A phenylalanine at the end of a short helix anchors this site on the Tubby C-terminal domain-containing protein from Bacillales. The binder is a 65-residue helical minibinder. All structures and outcomes here are predicted by computation, and none has been checked by experiment.

Target sequence: MIYKAIIPLLRMSTSPVLINDEIGQAVGTMNRYHSSKIQRLMNTLFDNVVNNVQAFNLEGEVQADIKEINTIKTLLMEKWHVRLREQHFICENRTKIRTHPQFYYEKGTVKVWIKKDFTDRTIRFTVDQVVVAEVYPEGLLPPKSNHLTFKIWDARFDIYEIASLYYVFNLKN

Starting binder: NLYVLDIAARLLMMAMEAVAESGDYSGETVAALLIALISLYPMYKEAKREERERERRRSGHHHHH

Predicted starting complex, target first:
Amino acid sequence: MIYKAIIPLLRMSTSPVLINDEIGQAVGTMNRYHSSKIQRLMNTLFDNVVNNVQAFNLEGEVQADIKEINTIKTLLMEKWHVRLREQHFICENRTKIRTHPQFYYEKGTVKVWIKKDFTDRTIRFTVDQVVVAEVYPEGLLPPKSNHLTFKIWDARFDIYEIASLYYVFNLKN
Amino acid sequence: NLYVLDIAARLLMMAMEAVAESGDYSGETVAALLIALISLYPMYKEAKREERERERRRSGHHHHH
Repeated sequence: MIYKAIIPLLRMSTSPVLINDEIGQAVGTMNRYHSSKIQRLMNTLFDNVVNNVQAFNLEGEVQADIKEINTIKTLLMEKWHVRLREQHFICENRTKIRTHPQFYYEKGTVKVWIKKDFTDRTIRFTVDQVVVAEVYPEGLLPPKSNHLTFKIWDARFDIYEIASLYYVFNLKN
Repeated sequence: NLYVLDIAARLLMMAMEAVAESGDYSGETVAALLIALISLYPMYKEAKREERERERRRSGHHHHH
């Protein structure tokens, strides 16, 4: 399955991102959000303090909700609550080296890694070292660098999960 | 350093949210939060400006022959 989206040039933007299928038909939207006026203020003043993303189908129903956990314990080890329609789990920042950012989560028994290599602009979702989805820019320079292609090869994953988790990963990194 | 200031900003956000949730807005508490915000913001912007300058200098294209 192939999908496309254009993310905002400004990382602080909360503008909706339209998600299209391969033939250009809309399948939903996603956007960064602030869970309070205080979060909005702090993100504006201090650039990217908290990262939350929601994804919606065409009917406006929430398909994925990713909300950052803000506690003393997560100051150094960032974590997000992820809610997919009827599942929820924790996604963790597992980055060891800044040039190789990585996230990890467990969806039931499925263990998923999200990784980016400093030499490769592609972000890969893997299960047991098998790539199940990829997200890559369509070009090196703006505006093409904000034009994204999502490829999903595993039926256990949908576009709302992949796009929203990619967006948090991209905002963080 | 920008890393420490990012942590401070997160802590300030948590404190402000805790006060908002409690609803107990004493003048002393509100003043303390405002002083912290006013103090932290210029420090953060200066640290951010310095980081952007450092990154620009690294991107200044050193080439070896």

That phenylalanine, target F46, lies against A9 on the binder's first helix and L37, L40, Y41 and Y44 on its second. The first helix also reaches a target loop containing N70, L75 and L76. Each variant is made from the baseline, the best design so far, and compared with it.

## Variant 1: L11F

Binder L11, on the first helix, rests against target L75. Probably, L11F leaves the modelled binder holding the target about as tightly. The ring meets target I72 instead, apparently trading one hydrophobic contact for another, and the baseline stays.

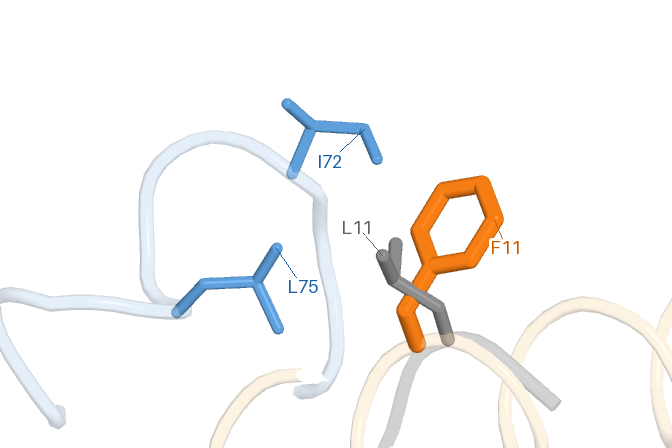
L11F beside target I72 and L75, with the old side chain gray, the new one orange and target residues blue. Here and below, any dashes link polar atoms that lie close in one sampled model; the text goes by what most predictions agree on, which may be fewer bonds.

## Variant 2: A9L, E17D, Y41F

Binder A9 touches target F46, E17 hydrogen-bonds to target S36, and Y41 covers target L45 and F46. Consider this trio, which is predicted to worsen binding greatly. Those contacts survive and L9 adds target M42, so the contacts do not explain the loss.

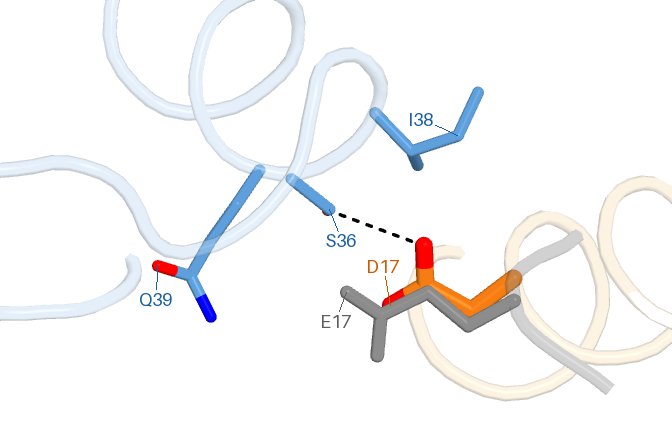
E17D near target S36, I38 and Q39.

## Variant 3: A9I, M14R, E17P

Along the binder's first helix, A9 meets target F46, M14 meets target N70, T71 and L75, and E17 meets target S36 and I38. Think of these substitutions as a large downgrade to predicted binding. No reliable bound arrangement emerges. Proline may disrupt the helix, though its effect is not isolated.

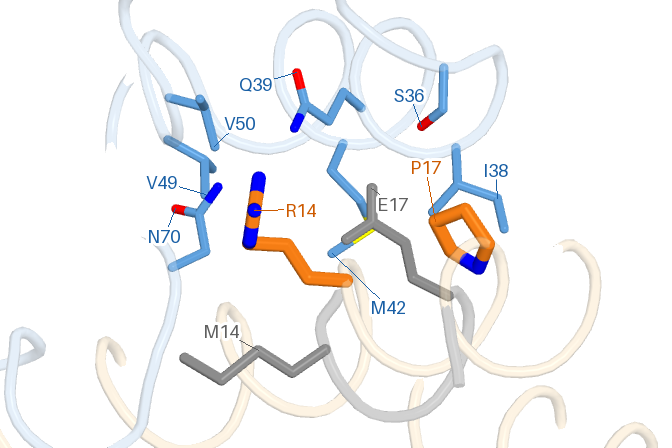
M14R and E17P laid onto the baseline's pose, near target S36, I38, M42 and N70.

## Variant 4: L11A, M16F, Y44M

Binder L11 touches target L75, M16 touches target I38, and Y44 lies on target F46 and hydrogen-bonds to its backbone. Probably, this set leaves predicted binding weaker. Methionine lacks the hydroxyl for that bond, and binder R10 loses its salt bridge to target E68. Either loss could contribute.

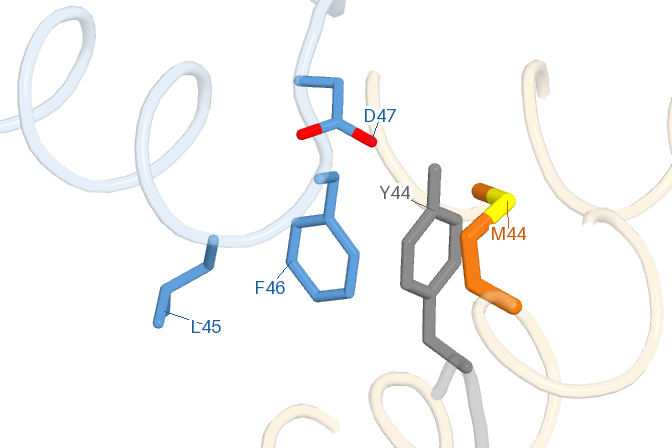
Y44M beside target L45, F46 and D47.

## Variant 5: Y3R

Binder Y3, near the start of the first helix, leans on target L76. Consider Y3R, which tends to leave predicted binding alone. Arginine only grazes that leucine, suggesting that the ring's contact is dispensable. The baseline is unchanged.

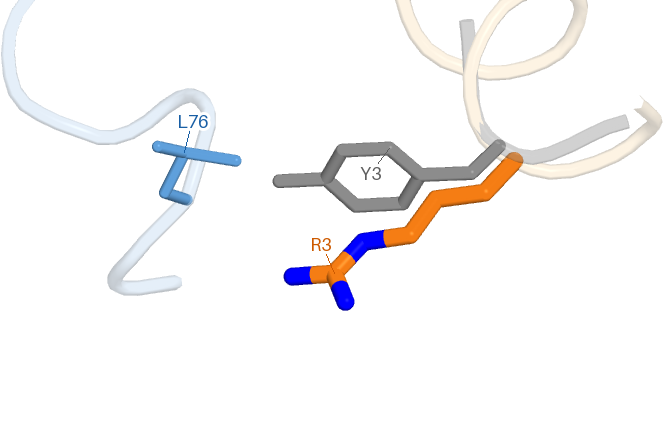
Y3R next to target L76.

## Variant 6: Y41K

Binder Y41 lays its ring over target L45 and F46. Think of Y41K as a downgrade to computed binding. Lysine reaches both residues and adds a hydrogen bond to the target L45 backbone, but a flexible, charged chain may cover this hydrophobic patch less well than a ring.

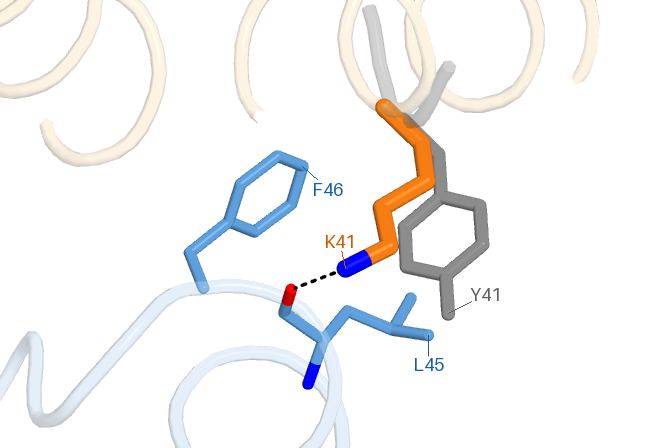
Y41K against target L45 and F46.

## Variant 7: K45Q

Binder K45, on the second helix, just brushes target L45 and D47. Probably, K45Q leaves predicted affinity where it was. Glutamine only skims target L45, as fits a peripheral position, and is not kept.

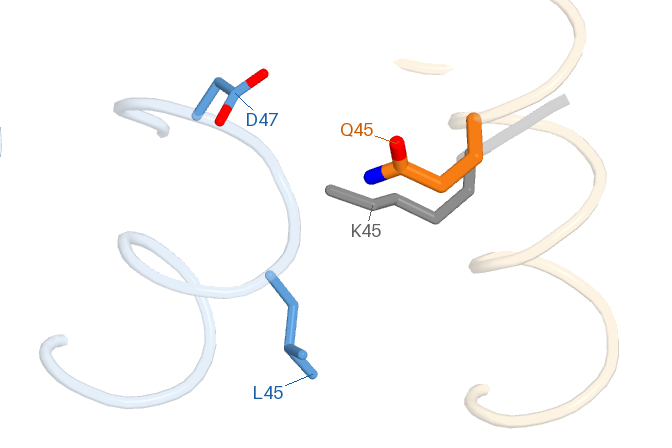
Binder K45Q near target L45 and D47.

## Variant 8: E21D

Binder E21, on the first helix, makes no lasting target contact. Consider E21D, which is expected to leave binding much the same. Aspartate also stays clear of the target. Binder R10 loses its salt bridge to target E68 and touches target E78, so that bridge may not be essential. The starting design remains the baseline.

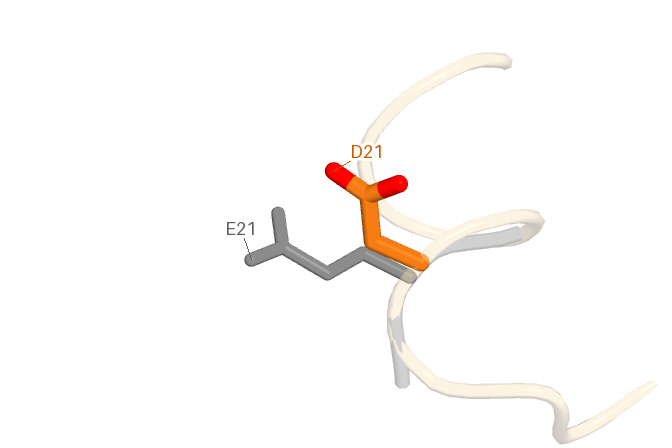
E21D, with no target residue close enough to draw.

## Variant 9: Y3R, D6K, Y41H

Binder Y3 touches target L76, D6 has no stable partner, and Y41 covers target L45 and F46. Think of this combination as an upgrade to predicted binding. All three substitutions enter the baseline.

K6 hydrogen-bonds to the target D47 backbone, while H41 keeps a ring on the patch and bonds to the target L45 backbone. Binder R10 shifts its hydrogen bonding from target V49 to target N70 and the I69 backbone. Replacing a negative charge with a positive one near target D47 plausibly helps. Y3R alone was neutral, but the other substitutions' shares cannot be separated.

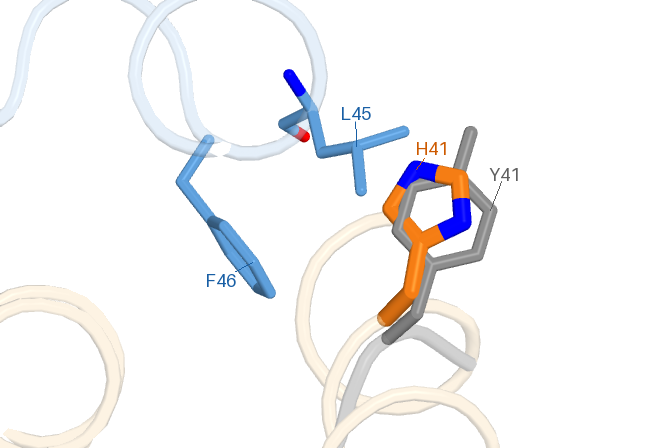
Y41H against target L45 and F46.

## Variant 10: K6R, M14F, Y44M

Binder K6 bonds to the target D47 backbone, M14 now touches target N70, T71 and I72, and Y44 hydrogen-bonds to target F46 and D47. Probably, these substitutions leave the modelled complex far weaker. F14 keeps its loop contacts, but R6 disengages and M44 retains only packing against target F46. The lost hydrogen bonds are a likely cause, consistent with the earlier set containing Y44M.

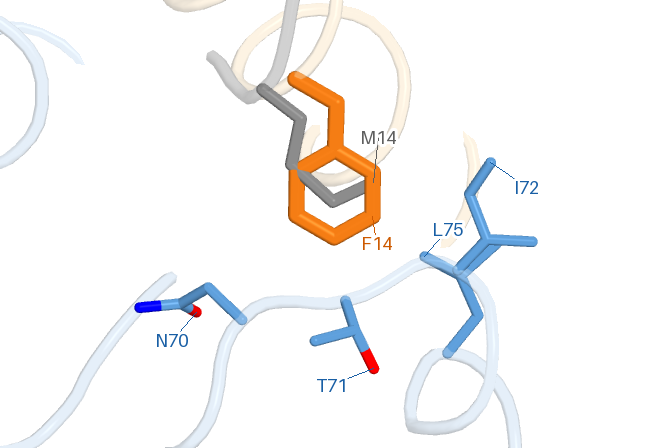
M14F beside target N70, T71, I72 and L75.

## Variant 11: I7V, A9I, L12I

Binder I7, A9 and L12 touch target L76, F46 and M42, respectively. Consider this set, which sharply worsens predicted binding. V7 and I9 gain hydrophobic neighbors, but I12 loses target M42 and binder K6 loses its bond to target D47. All three new side chains branch close to the backbone, which may strain the helix or its fit.

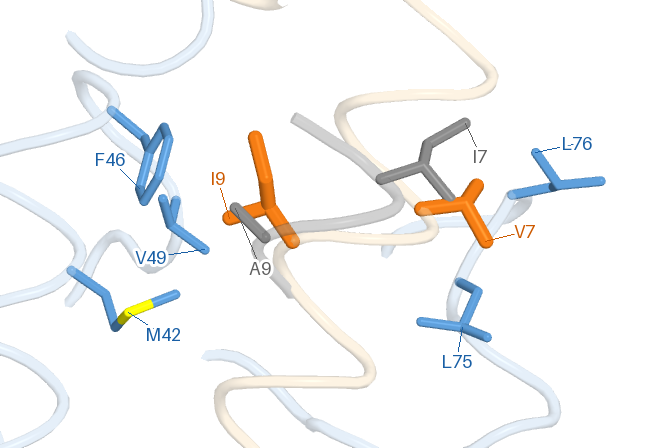
A9I and I7V near target M42, F46, V49, L75 and L76.

## Variant 12: A9I, M14I, L40N

Binder A9 and L40 both touch target F46, while M14 lies along target N70, T71 and I72. Think of these changes as a severe downgrade to expected binding. The binder cannot be placed with confidence. Extra bulk and a polar amide around target F46 might spoil its hydrophobic pocket on the binder.

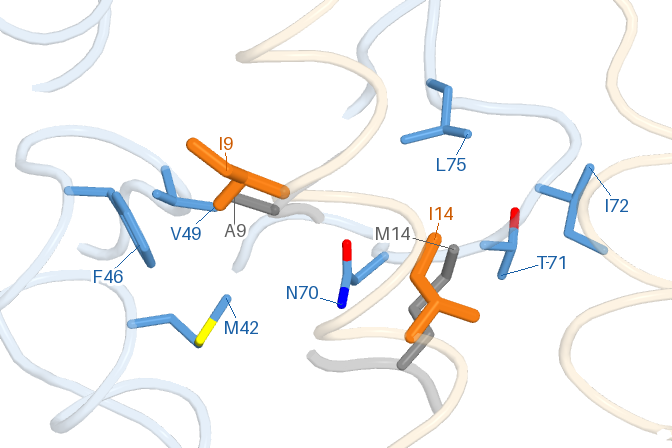
M14I and A9I with target residues including F46, N70, T71 and I72.

## Variant 13: K6R, A9S, L12D

Binder K6 bonds to the target D47 backbone, A9 touches target F46, and L12 touches target M42. Probably, this trio leaves predicted binding much weaker. R6 bonds to the backbone of target F46, D47 and N48, and S9 keeps its contact, but D12 loses target M42. A charge in place of hydrophobic packing is the likeliest cost.

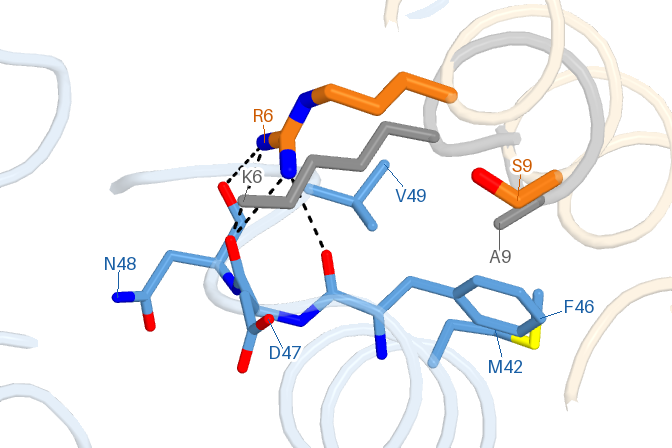
K6R and A9S near target F46, D47 and N48.

## Variant 14: M13A, E21D, A31S

Binder M13 nestles among target Q39, M42, V50 and N70, whereas E21 and A31 have no regular target partners. Consider this combination, which tends to worsen computed binding. A13 reaches only target M42. Since E21D was neutral earlier, the vacated space probably matters, although A31S could contribute.

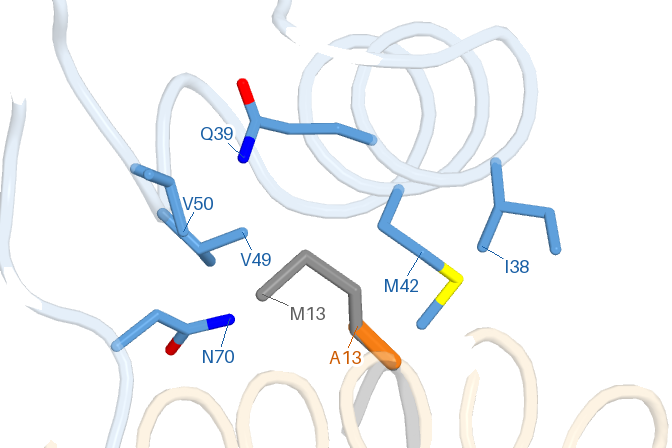
M13A among target Q39, M42, V50 and N70.

## Variant 15: R3Y, L12P, E17Q

Binder R3 grazes target L76, L12 touches target M42, and E17 bonds to target S36. Think of this set as a major downgrade to predicted binding. No dependable complex is found. Proline within the first helix is the main suspect, because it cannot donate the backbone hydrogen bond a helix needs.

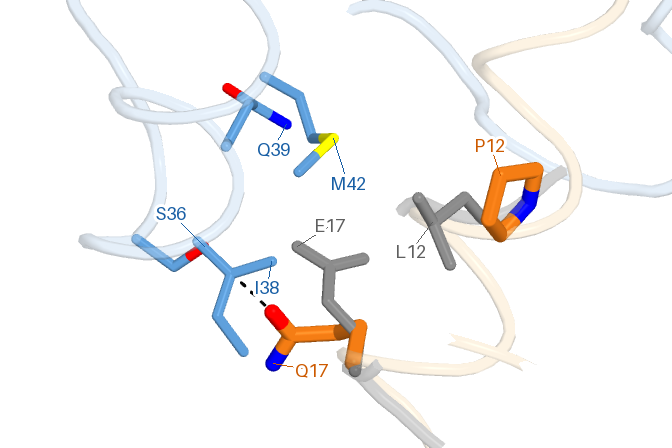
E17Q and L12P with target S36, I38, Q39 and M42.

## Variant 16: R3L, A9K, M13Y

Binder R3 skims target L76, A9 touches target F46, and M13 sits among target Q39, M42, V50 and N70. Probably, these substitutions leave the modelled binder less tightly bound. K9 bonds to the target F46 backbone and Y13 to target Q39, yet binder K6 and Y44 lose their bonds to target D47. The larger side chains may be displacing their neighbors.

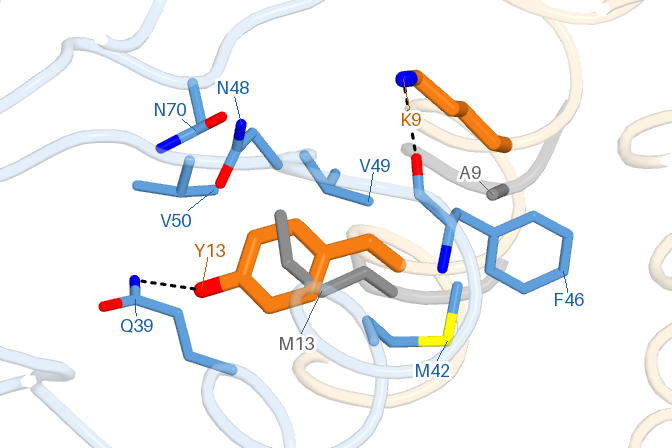
M13Y and A9K near target Q39, M42, F46 and V49.

## Variant 17: R10E, M13Q, L37F

Binder R10 forms a salt bridge with target E68, M13 reaches target V50 and its surroundings, and L37 touches target M42, L45 and F46. Consider this trio, which is predicted to weaken binding severely. E10 puts a negative charge near target E68, Q13 loses target V50, and F37 loses target M42. Repulsion and poorer packing may both contribute.

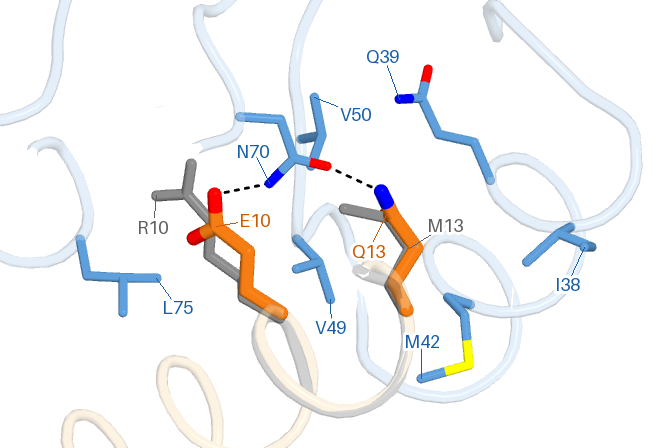
R10E and M13Q near target Q39, M42, V50, N70 and L75.

## Variant 18: P42A

Binder P42 lies in the second helix, with no persistent target contact. Think of P42A as an upgrade to predicted binding, and it joins the baseline. Alanine makes no stable contact either, though binder K6 now touches target V49. Removing proline plausibly steadies the helix that presents binder H41 and Y44.

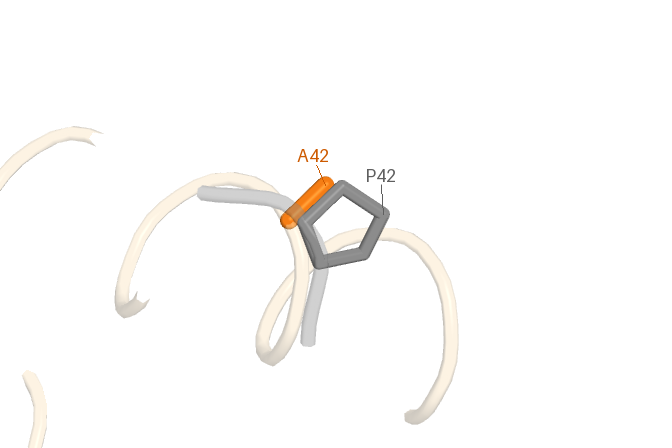
P42A, with no target residue close enough to draw.

## The resulting design

The best design carries Y3R, D6K, Y41H and P42A. It is predicted to bind far better than the start, with a confidently modelled interface.

Final binder: NLRVLKIAARLLMMAMEAVAESGDYSGETVAALLIALISLHAMYKEAKREERERERRRSGHHHHH

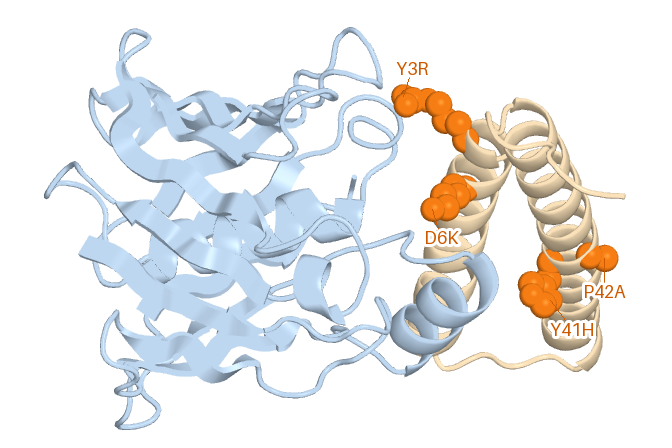
The whole final complex, with the target pale blue, the binder pale orange and side chains that differ from the start as orange spheres.

## What the predictions favor

The predictions favor a hydrophobic cradle around target M42, L45 and F46, built from a small binder A9 and leucines at 12, 37 and 40. Binder M13 fills the space by target V50, and M14 lies along the target's N70 loop. At binder position 41, a polar ring appears preferable to lysine.

Polar contacts border this core. Binder K6, Y44 and K48 engage target D47, a positive R10 faces target E68 and the adjoining loop, and E17 bonds to target S36. Binder positions 3, 11, 21 and 45 tolerate the single substitutions tried.

The predictions argue against proline in either interface helix, bulk at binder position 9, negative charge at 10 or 12, a truncated side chain at 13, and methionine in place of Y44. Most of these cautions come from combined substitutions, so their individual costs remain uncertain.